The starting design is a nanobody (VHH) that sits across a patch of helices and loops on its target, an exonuclease from Ruminococcus, whose sequence here may be a single domain. Every structure and binding effect described here is computed, not measured. Residues are numbered sequentially along each chain.

Target: MHMQGNKIVLDLEFTPIRDPDLQAVARSEILEIGAVKLNEQNAVLEEFQTYVKPQYSRVLPRVTVLTGITEETVATAPSYAEAMANFTDWIGSDCRSRFYTWSNSDQNVILNEADLKEQSLHDMFYTHWVDLQRLHQRMYGFTRQMNLTNALGSMQIYFEGTEHGALADARNTAKILKRLSNLQDVRERIQQSHITYNDSQSHGFTMGLVFKKK

Starting design: EVQLVESGGGVVQPGRSLRLSCAASGFPLRFYPMHWVRQAPGKGLEWIGNINVNGDTEYNPSLKSLVTISRDDSTNTLYLQMNSLRAEDTAIYYCAREPYLGYSPDILKVLRSWGKGTLVTVSS

Predicted starting complex, target first:
Amino acid sequence: MHMQGNKIVLDLEFTPIRDPDLQAVARSEILEIGAVKLNEQNAVLEEFQTYVKPQYSRVLPRVTVLTGITEETVATAPSYAEAMANFTDWIGSDCRSRFYTWSNSDQNVILNEADLKEQSLHDMFYTHWVDLQRLHQRMYGFTRQMNLTNALGSMQIYFEGTEHGALADARNTAKILKRLSNLQDVRERIQQSHITYNDSQSHGFTMGLVFKKK
Amino acid sequence: EVQLVESGGGVVQPGRSLRLSCAASGFPLRFYPMHWVRQAPGKGLEWIGNINVNGDTEYNPSLKSLVTISRDDSTNTLYLQMNSLRAEDTAIYYCAREPYLGYSPDILKVLRSWGKGTLVTVSS
Repeated sequence: MHMQGNKIVLDLEFTPIRDPDLQAVARSEILEIGAVKLNEQNAVLEEFQTYVKPQYSRVLPRVTVLTGITEETVATAPSYAEAMANFTDWIGSDCRSRFYTWSNSDQNVILNEADLKEQSLHDMFYTHWVDLQRLHQRMYGFTRQMNLTNALGSMQIYFEGTEHGALADARNTAKILKRLSNLQDVRERIQQSHITYNDSQSHGFTMGLVFKKK
Repeated sequence: EVQLVESGGGVVQPGRSLRLSCAASGFPLRFYPMHWVRQAPGKGLEWIGNINVNGDTEYNPSLKSLVTISRDDSTNTLYLQMNSLRAEDTAIYYCAREPYLGYSPDILKVLRSWGKGTLVTVSS
């Protein structure tokens, strides 16, 4: 077939999980997936968007104010399992793909919801994630990270579409990726980098101390 | 579908060794901290130890010299080696998955994926 190195720029909208028993595993359920597929030259190939029906959570009023997503919006949406299957099919399982997000949390949101629901996911979701917010901070030497809107403004990039829509945010994140990729040292870092969410050696917590007291 | 299947249990004489297996499917073992836990007849759960994502292990101090946890990423299988078995090691042995980047140290809430267990009976 073919082996393309595509870039997947991803954004998620989600609602908090309120059940204390579930919060130990997952803090949120996804309501919307938005993604943009770029080739190695940063040309847009395809776009993806889906709403997702939460199983345990309601769409909180503050989430609706921020995102425009209502209970009605997600009432007929695919389940998490269906949405992730559709997203995986869209990415293409035989492609070498790398995920780009404006935070270090989107991988965790996906994987923790899968853990909670005991849902199997394609192995692609476990590796090759790049935190563009951190990369942006490090490249410019900022002491703190900027949200997407402020980062776009600081780079004189016009925000296109409606803020806090998953696809719109993914598109605007892709504009930052294109700007950063045009810089020589950043392009080399992306190509040669192992910048992932998982470059820490210890992601779990020590269970033994708690268990021993029982 | 996420599944954990323990095997390798049985009747064994005191002083012998035994290796238990936990076959995992539906997720890659190497990205999750994994635990072994046992329950003796009429008793509560006792934590045996874990293996973390980076391969480091931690053990219940009372069992540390008697057990070794390992995994084989190519077969997606977790192992528990037990040595110098005693009658008090008679129990049902379970493997359990800790959530990816869990948010809470409450061990009972975070160990949600468990196998059915394998029985080890130590008797003459």

In the binder's CDR1, P28 and F31 rest against target Y126, F31 also meets target T127, and Y32 contacts and hydrogen-bonds to target D115 and Y126. The backbone of binder G26 bonds to target S120, and framework residue V2 lies against target E118.

In CDR3, R97 forms a salt bridge with target D115. Binder Y100 leans on target L111 while its backbone bonds to target N112 and D115, and binder Y103 reaches target R27 and N112. Binder P99 and R112 cover target V25, and binder S104 and V110 cover target A24.

Round 1 tries Y32K+P105W+R112V on the starting design, and predicted affinity falls. The variant has no reliable placement on the target. Lysine could in principle pair with target D115, but it lacks the ring and hydroxyl with which binder Y32 engages both that residue and target Y126. Valine shortens the side chain that reaches target V25, and tryptophan adds bulk to CDR3. Any of these could contribute.

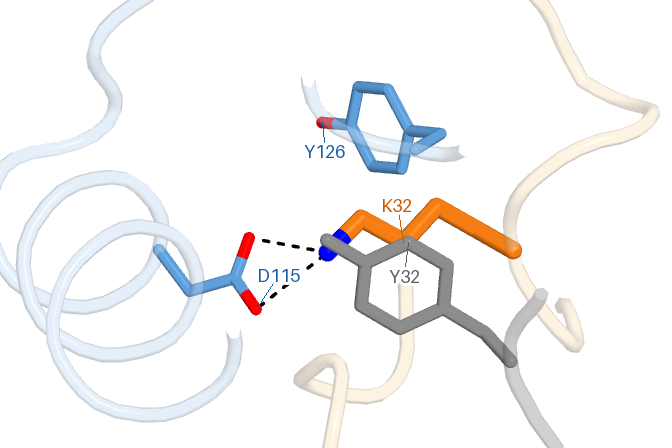
Binder Y32K beside target D115 and Y126, with the old side chain gray, the new one orange and target residues blue. Throughout, dashed lines are the polar contacts of just the one model drawn; the discussion ignores those that don't recur across predictions.

In round 2, E98R+L101Q+I107P sends computed binding down. These CDR3 positions do little at the starting interface: L101 grazes target N108 and N112, and the others have no lasting contact. Lost contacts therefore do little to explain why the placement becomes uncertain. The charge reversal or the other replacements may alter the loop's shape.

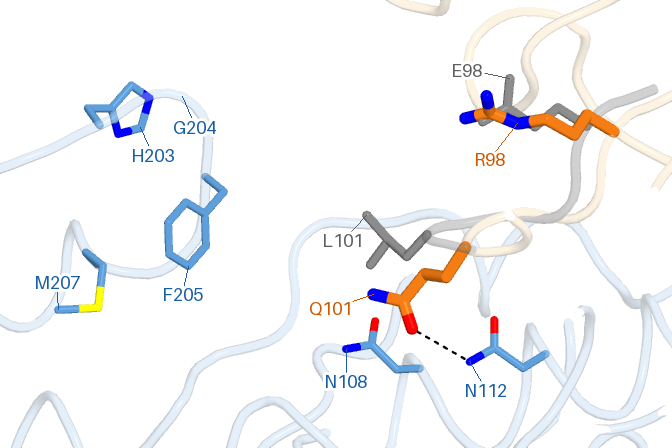
Binder L101Q and E98R with target N108, N112, H203 and F205.

Round 3 brings R30Y+P105L+S113R, and the predicted effect is negative. Beforehand, binder R30 only brushes target T127, binder S113 only brushes target E118, and binder P105 has no regular partner. An arginine near a glutamate looks attractive on paper, yet no dependable complex emerges, and the old contacts do not say why.

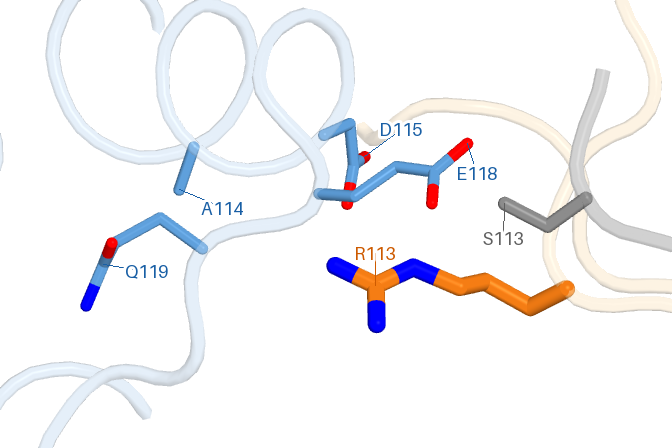
Binder S113R near target A114, D115, E118 and Q119.

With Y32S+Y103H+R112K in round 4, predicted binding is greatly reduced, and the binder finds no clear position. All three original residues touch the target. Serine keeps a hydroxyl but is probably too short to span target D115 and Y126. Histidine changes the ring that lies against target R27 and bonds to target N112, while lysine alters the contact with target V25. The loss may reflect several parts of the interface weakening together.

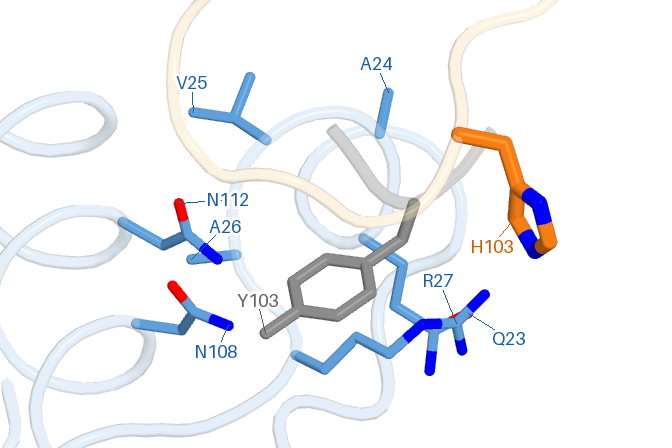
Binder Y103H with target Q23 through R27, N108 and N112.

Round 5 makes the single replacement P99Y, and predicted affinity falls sharply. In CDR3, P99 sits against target V25, right beside the backbone that bonds to target N112 and D115. With tyrosine there, the complex cannot be modelled with confidence. A compact proline probably both fits the space and holds the loop's turn, which a large aromatic residue would do poorly.

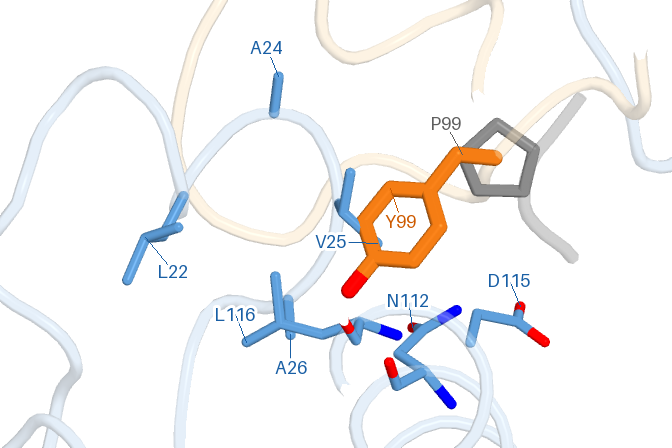
Binder P99Y, laid onto the earlier design's pose, with target A24, V25, N112 and D115.

G26M+L101H+Y103D, in round 6, is predicted to be very damaging and leaves no trustworthy placement. Binder G26 bonds to target S120 through its backbone, whose geometry methionine may restrict. Aspartate removes the aromatic surface that binder Y103 offers target R27 and N112, and histidine changes a marginal contact at binder position 101. Their shares in the loss cannot be separated.

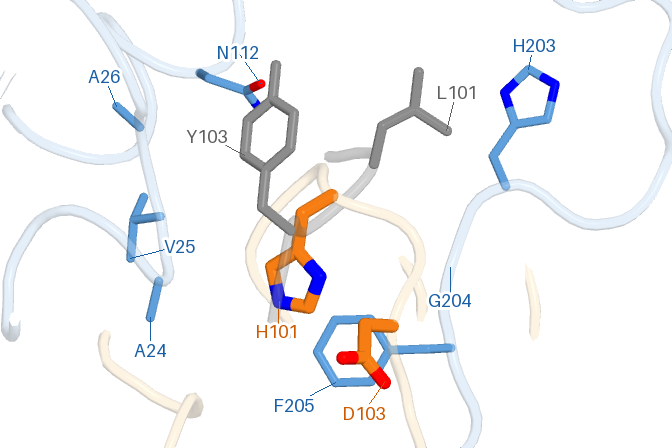
Binder Y103D and L101H, laid onto the earlier design's pose, near target A24, V25, N112 and F205.

Round 7 tests E98R+L101G+Y103S, and computed binding goes down. Of these CDR3 residues, only Y103 has substantial contacts, with target R27 and N112, and serine is unlikely to reproduce them. Glycine may also loosen the loop, and arginine reverses a charge within it. The variant's position is too uncertain to reveal new contacts.

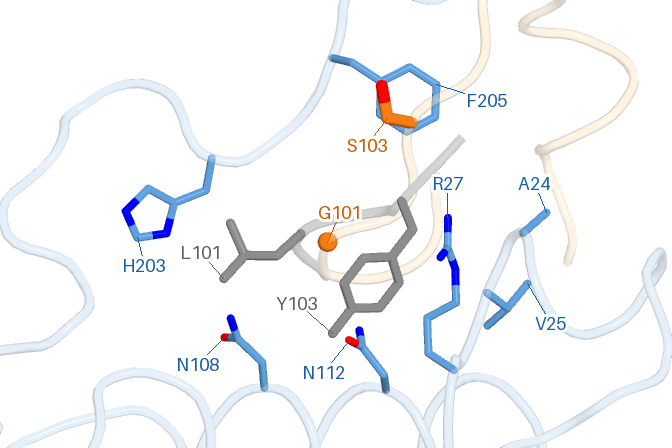
Binder Y103S and L101G, laid onto the earlier design's pose, with target R27, N108 and N112.

Round 8 takes I107P alone, and predicted binding is essentially unchanged. Neither isoleucine nor proline holds a contact with the target from this part of CDR3. That tolerance suggests the proline alone does not account for round 2. The starting design remains the running best.

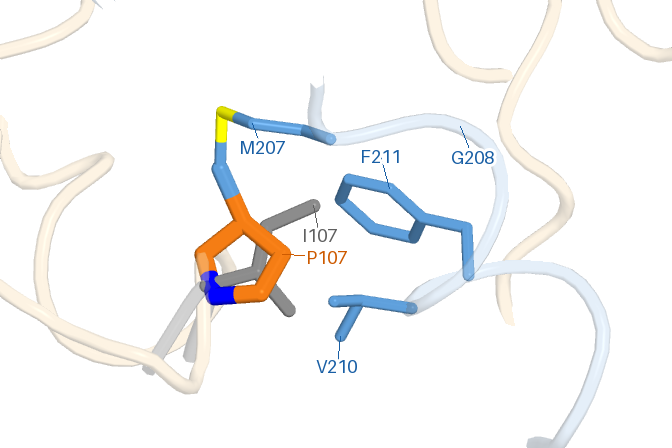
Binder I107P with target M207, G208, V210 and F211.

In round 9 the replacement is H35V, and the predicted effect is strongly negative. Binder H35, at the end of CDR1, has no persistent target contact, so the interface does not explain why the variant fails to settle. The histidine may support the binding loops from within the nanobody in a way that a small, branched valine cannot.

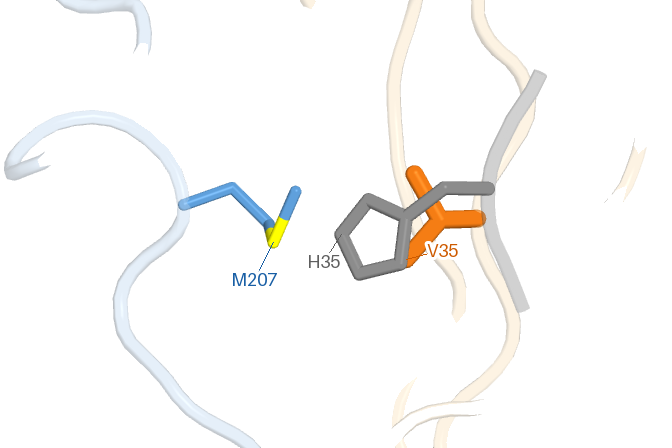
Binder H35V with target M207.

Round 10 tries Y100R, and predicted affinity rises. The tyrosine in CDR3 lies on target L111 and makes its hydrogen bonds through the backbone. Arginine keeps the contact with target L111 and the backbone bond to target D115, and its side chain now bonds to target N108 and N112. Its long stem and polar tip appear to suit a helix that presents a leucine among asparagines. The binder also shifts, and its S113 gains a hydrogen bond to target E118. This variant becomes the running best.

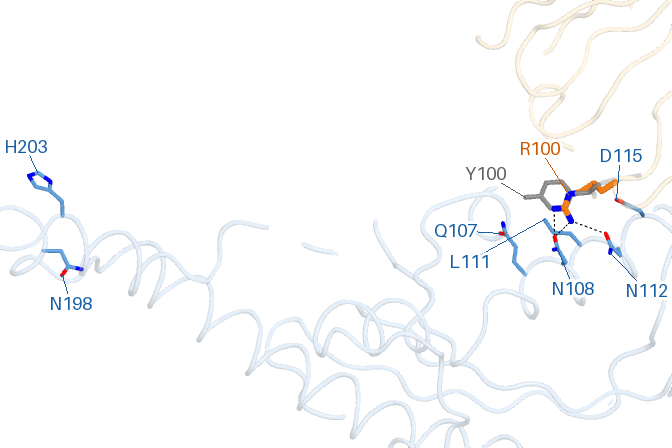
Binder Y100R among target N108, L111, N112 and D115.

Round 11 adds P33S, and computed binding goes up. Neither residue at this CDR1 position makes steady contact with the target, so the cause is not visible at the interface. Freeing the backbone next to binder Y32 might help that tyrosine settle. P33S is carried forward with Y100R.

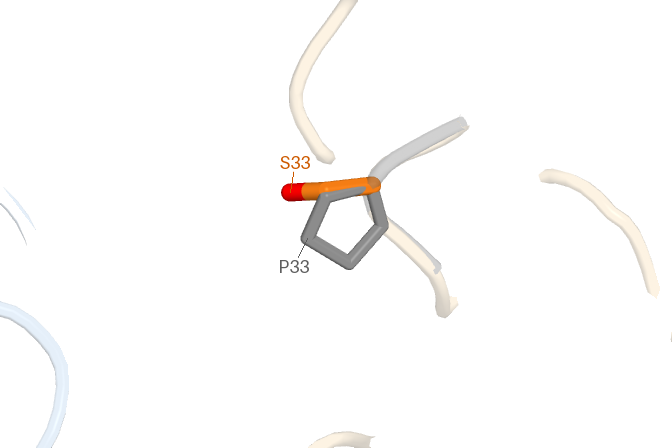
Binder P33S, with the old binder laid onto the new pose and no target residue close enough to draw.

L29I, in round 12, is predicted to be tolerated, with no clear gain. It exchanges similar hydrophobic side chains at a CDR1 position that engages the target in neither form. Elsewhere, binder L101 loses a contact it has by now acquired with target A24, apparently at little cost. The running best stays as it is.

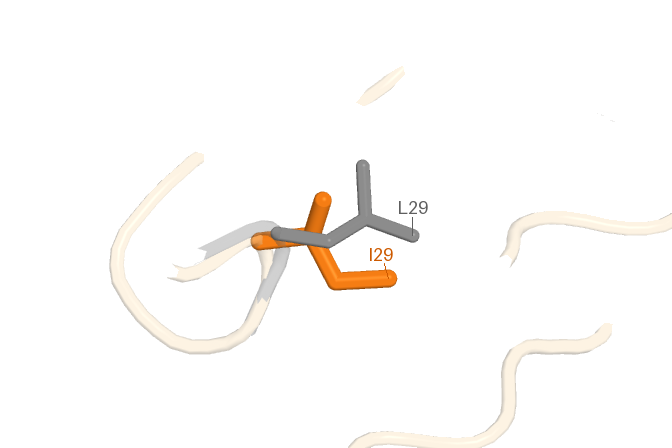
Binder L29I, with no target residue near enough to show.

Round 13 tests G102A, and predicted affinity holds about level. In the running best, this CDR3 glycine makes a backbone-to-backbone hydrogen bond with target A24. Alanine merely skims that residue, and binder L101 again loses its contact there. These contacts with target A24 thus seem dispensable. The replacement is not kept.

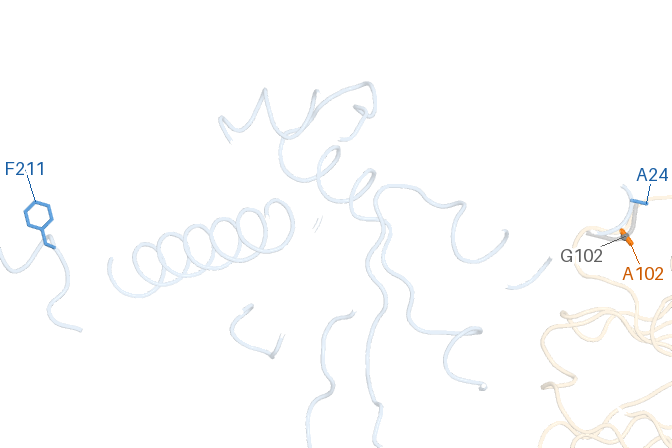
Binder G102A near target A24 and F211.

Round 14 combines L29I+E98Q+G102A, and predicted binding is improved. The contacts offer no explanation: the same links to target A24 are lost, and binder positions 29 and 98 still have no steady partner. Glutamine removes a negative charge beside binder R97, which might favor the approach to acidic target D115. E98Q is not tested alone, however, so the gain could depend on its two individually neutral companions. All three enter the running best.

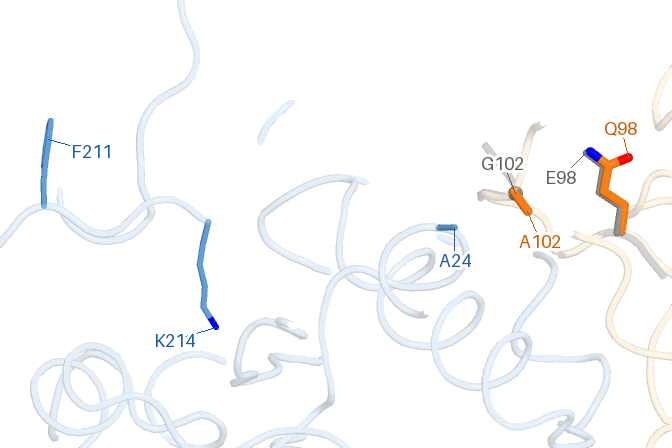
Binder G102A and E98Q with target A24, F211 and K214.

For Y103S+I107P+V110A in round 15, the predicted effect is positive. Binder Y103 and V110 touch the target in the starting design, but by now none of these positions does so consistently, before or after replacement. Smaller side chains and a proline may favor a useful CDR3 shape, though the contacts cannot confirm it. Y103S also appears in round 7, with different companions and while the tyrosine still has contacts to lose, so context may matter. All three replacements are carried forward.

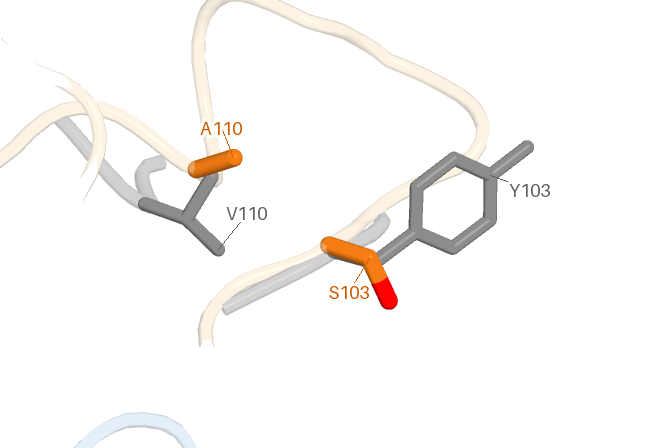
Binder Y103S and V110A, with no target residue close enough to draw.

Round 16 tries P28A+Y32V+R112Y, and computed binding goes down steeply, with no credible placement. Alanine trims the contact of binder P28 with target Y126, and valine cannot make the hydrogen bonds of binder Y32 to target D115 and Y126. Tyrosine puts a rigid ring where binder R112 meets target V25. As in rounds 1 and 4, binder positions 32 and 112 change together, so neither can be blamed alone.

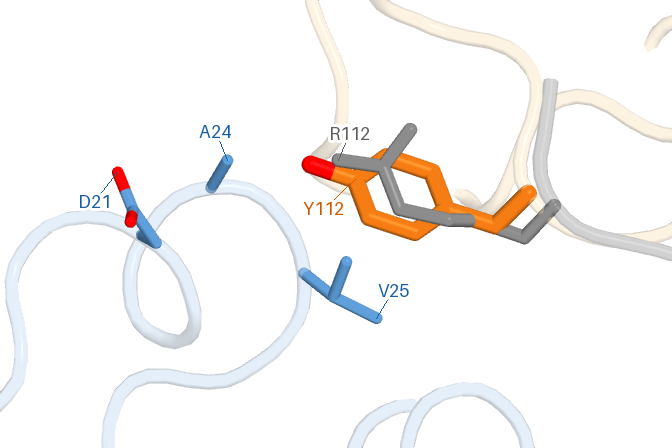
Binder R112Y beside target D21, A24 and V25.

With F27A+P99L+R100K in round 17, predicted affinity falls a long way, and the binder's position becomes uncertain. Binder F27 only grazes target Y126 but may brace CDR1. Binder P99 now rests against target V25 and D115, and its loss echoes round 5. Lysine keeps the charge of binder R100 but lacks the broad guanidinium group that bonds to both target N108 and N112. Each is a plausible contributor.

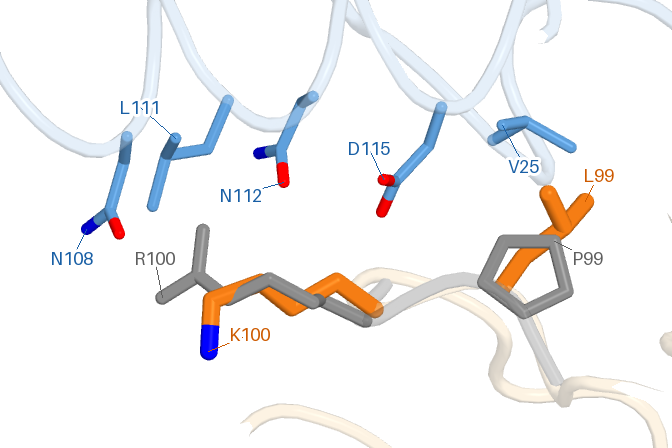
Binder R100K and P99L, laid onto the earlier design's pose, with target V25, N108, L111, N112 and D115.

The overall best is the design from round 15, which carries L29I+P33S+E98Q+Y100R+G102A+Y103S+I107P+V110A. Its predicted binding is greatly improved over the start, and its interface is modelled with confidence.

Final design: EVQLVESGGGVVQPGRSLRLSCAASGFPIRFYSMHWVRQAPGKGLEWIGNINVNGDTEYNPSLKSLVTISRDDSTNTLYLQMNSLRAEDTAIYYCARQPRLASSPDPLKALRSWGKGTLVTVSS

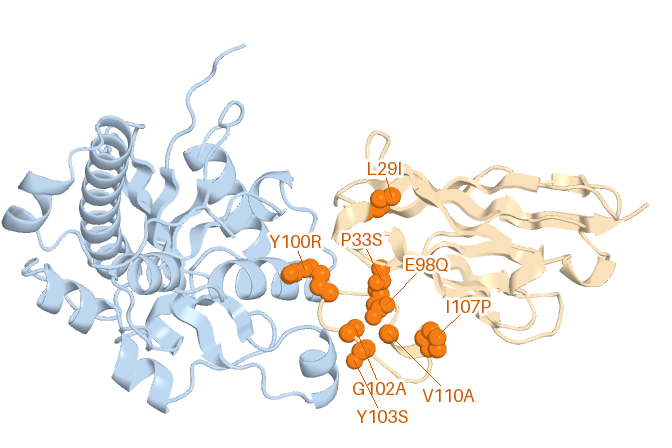
The whole final complex, with the target pale blue, the binder pale orange and side chains that differ from the start as orange spheres.

The predictions favor a binder that surrounds target D115 and Y126. On the binder, that means a tyrosine at 32 to bond to both, an arginine at 97 for the salt bridge, and the nonpolar rings of P28 and F31 against the target's tyrosine. They favor a compact proline at binder position 99, against target V25 and D115, and an arginine at binder position 100 that lies along target L111 and bonds to target N108 and N112. Around this center, binder L101 covers target V25, A26 and R27, and binder R112 meets target V25. Binder V2 and S113 engage target E118, and binder E1 bonds to target S120.

Away from direct contact, the predictions favor serine at binder position 33 and, as groups, L29I+E98Q+G102A and Y103S+I107P+V110A. They argue against a bulky residue in place of binder P99 and against valine in place of binder H35. Combinations that replace binder Y32 and R112, or that include E98R, also reduce predicted binding each time they are tried. Contacts with target A24 appear expendable, while binder positions with no steady target contact can move predicted affinity in either direction.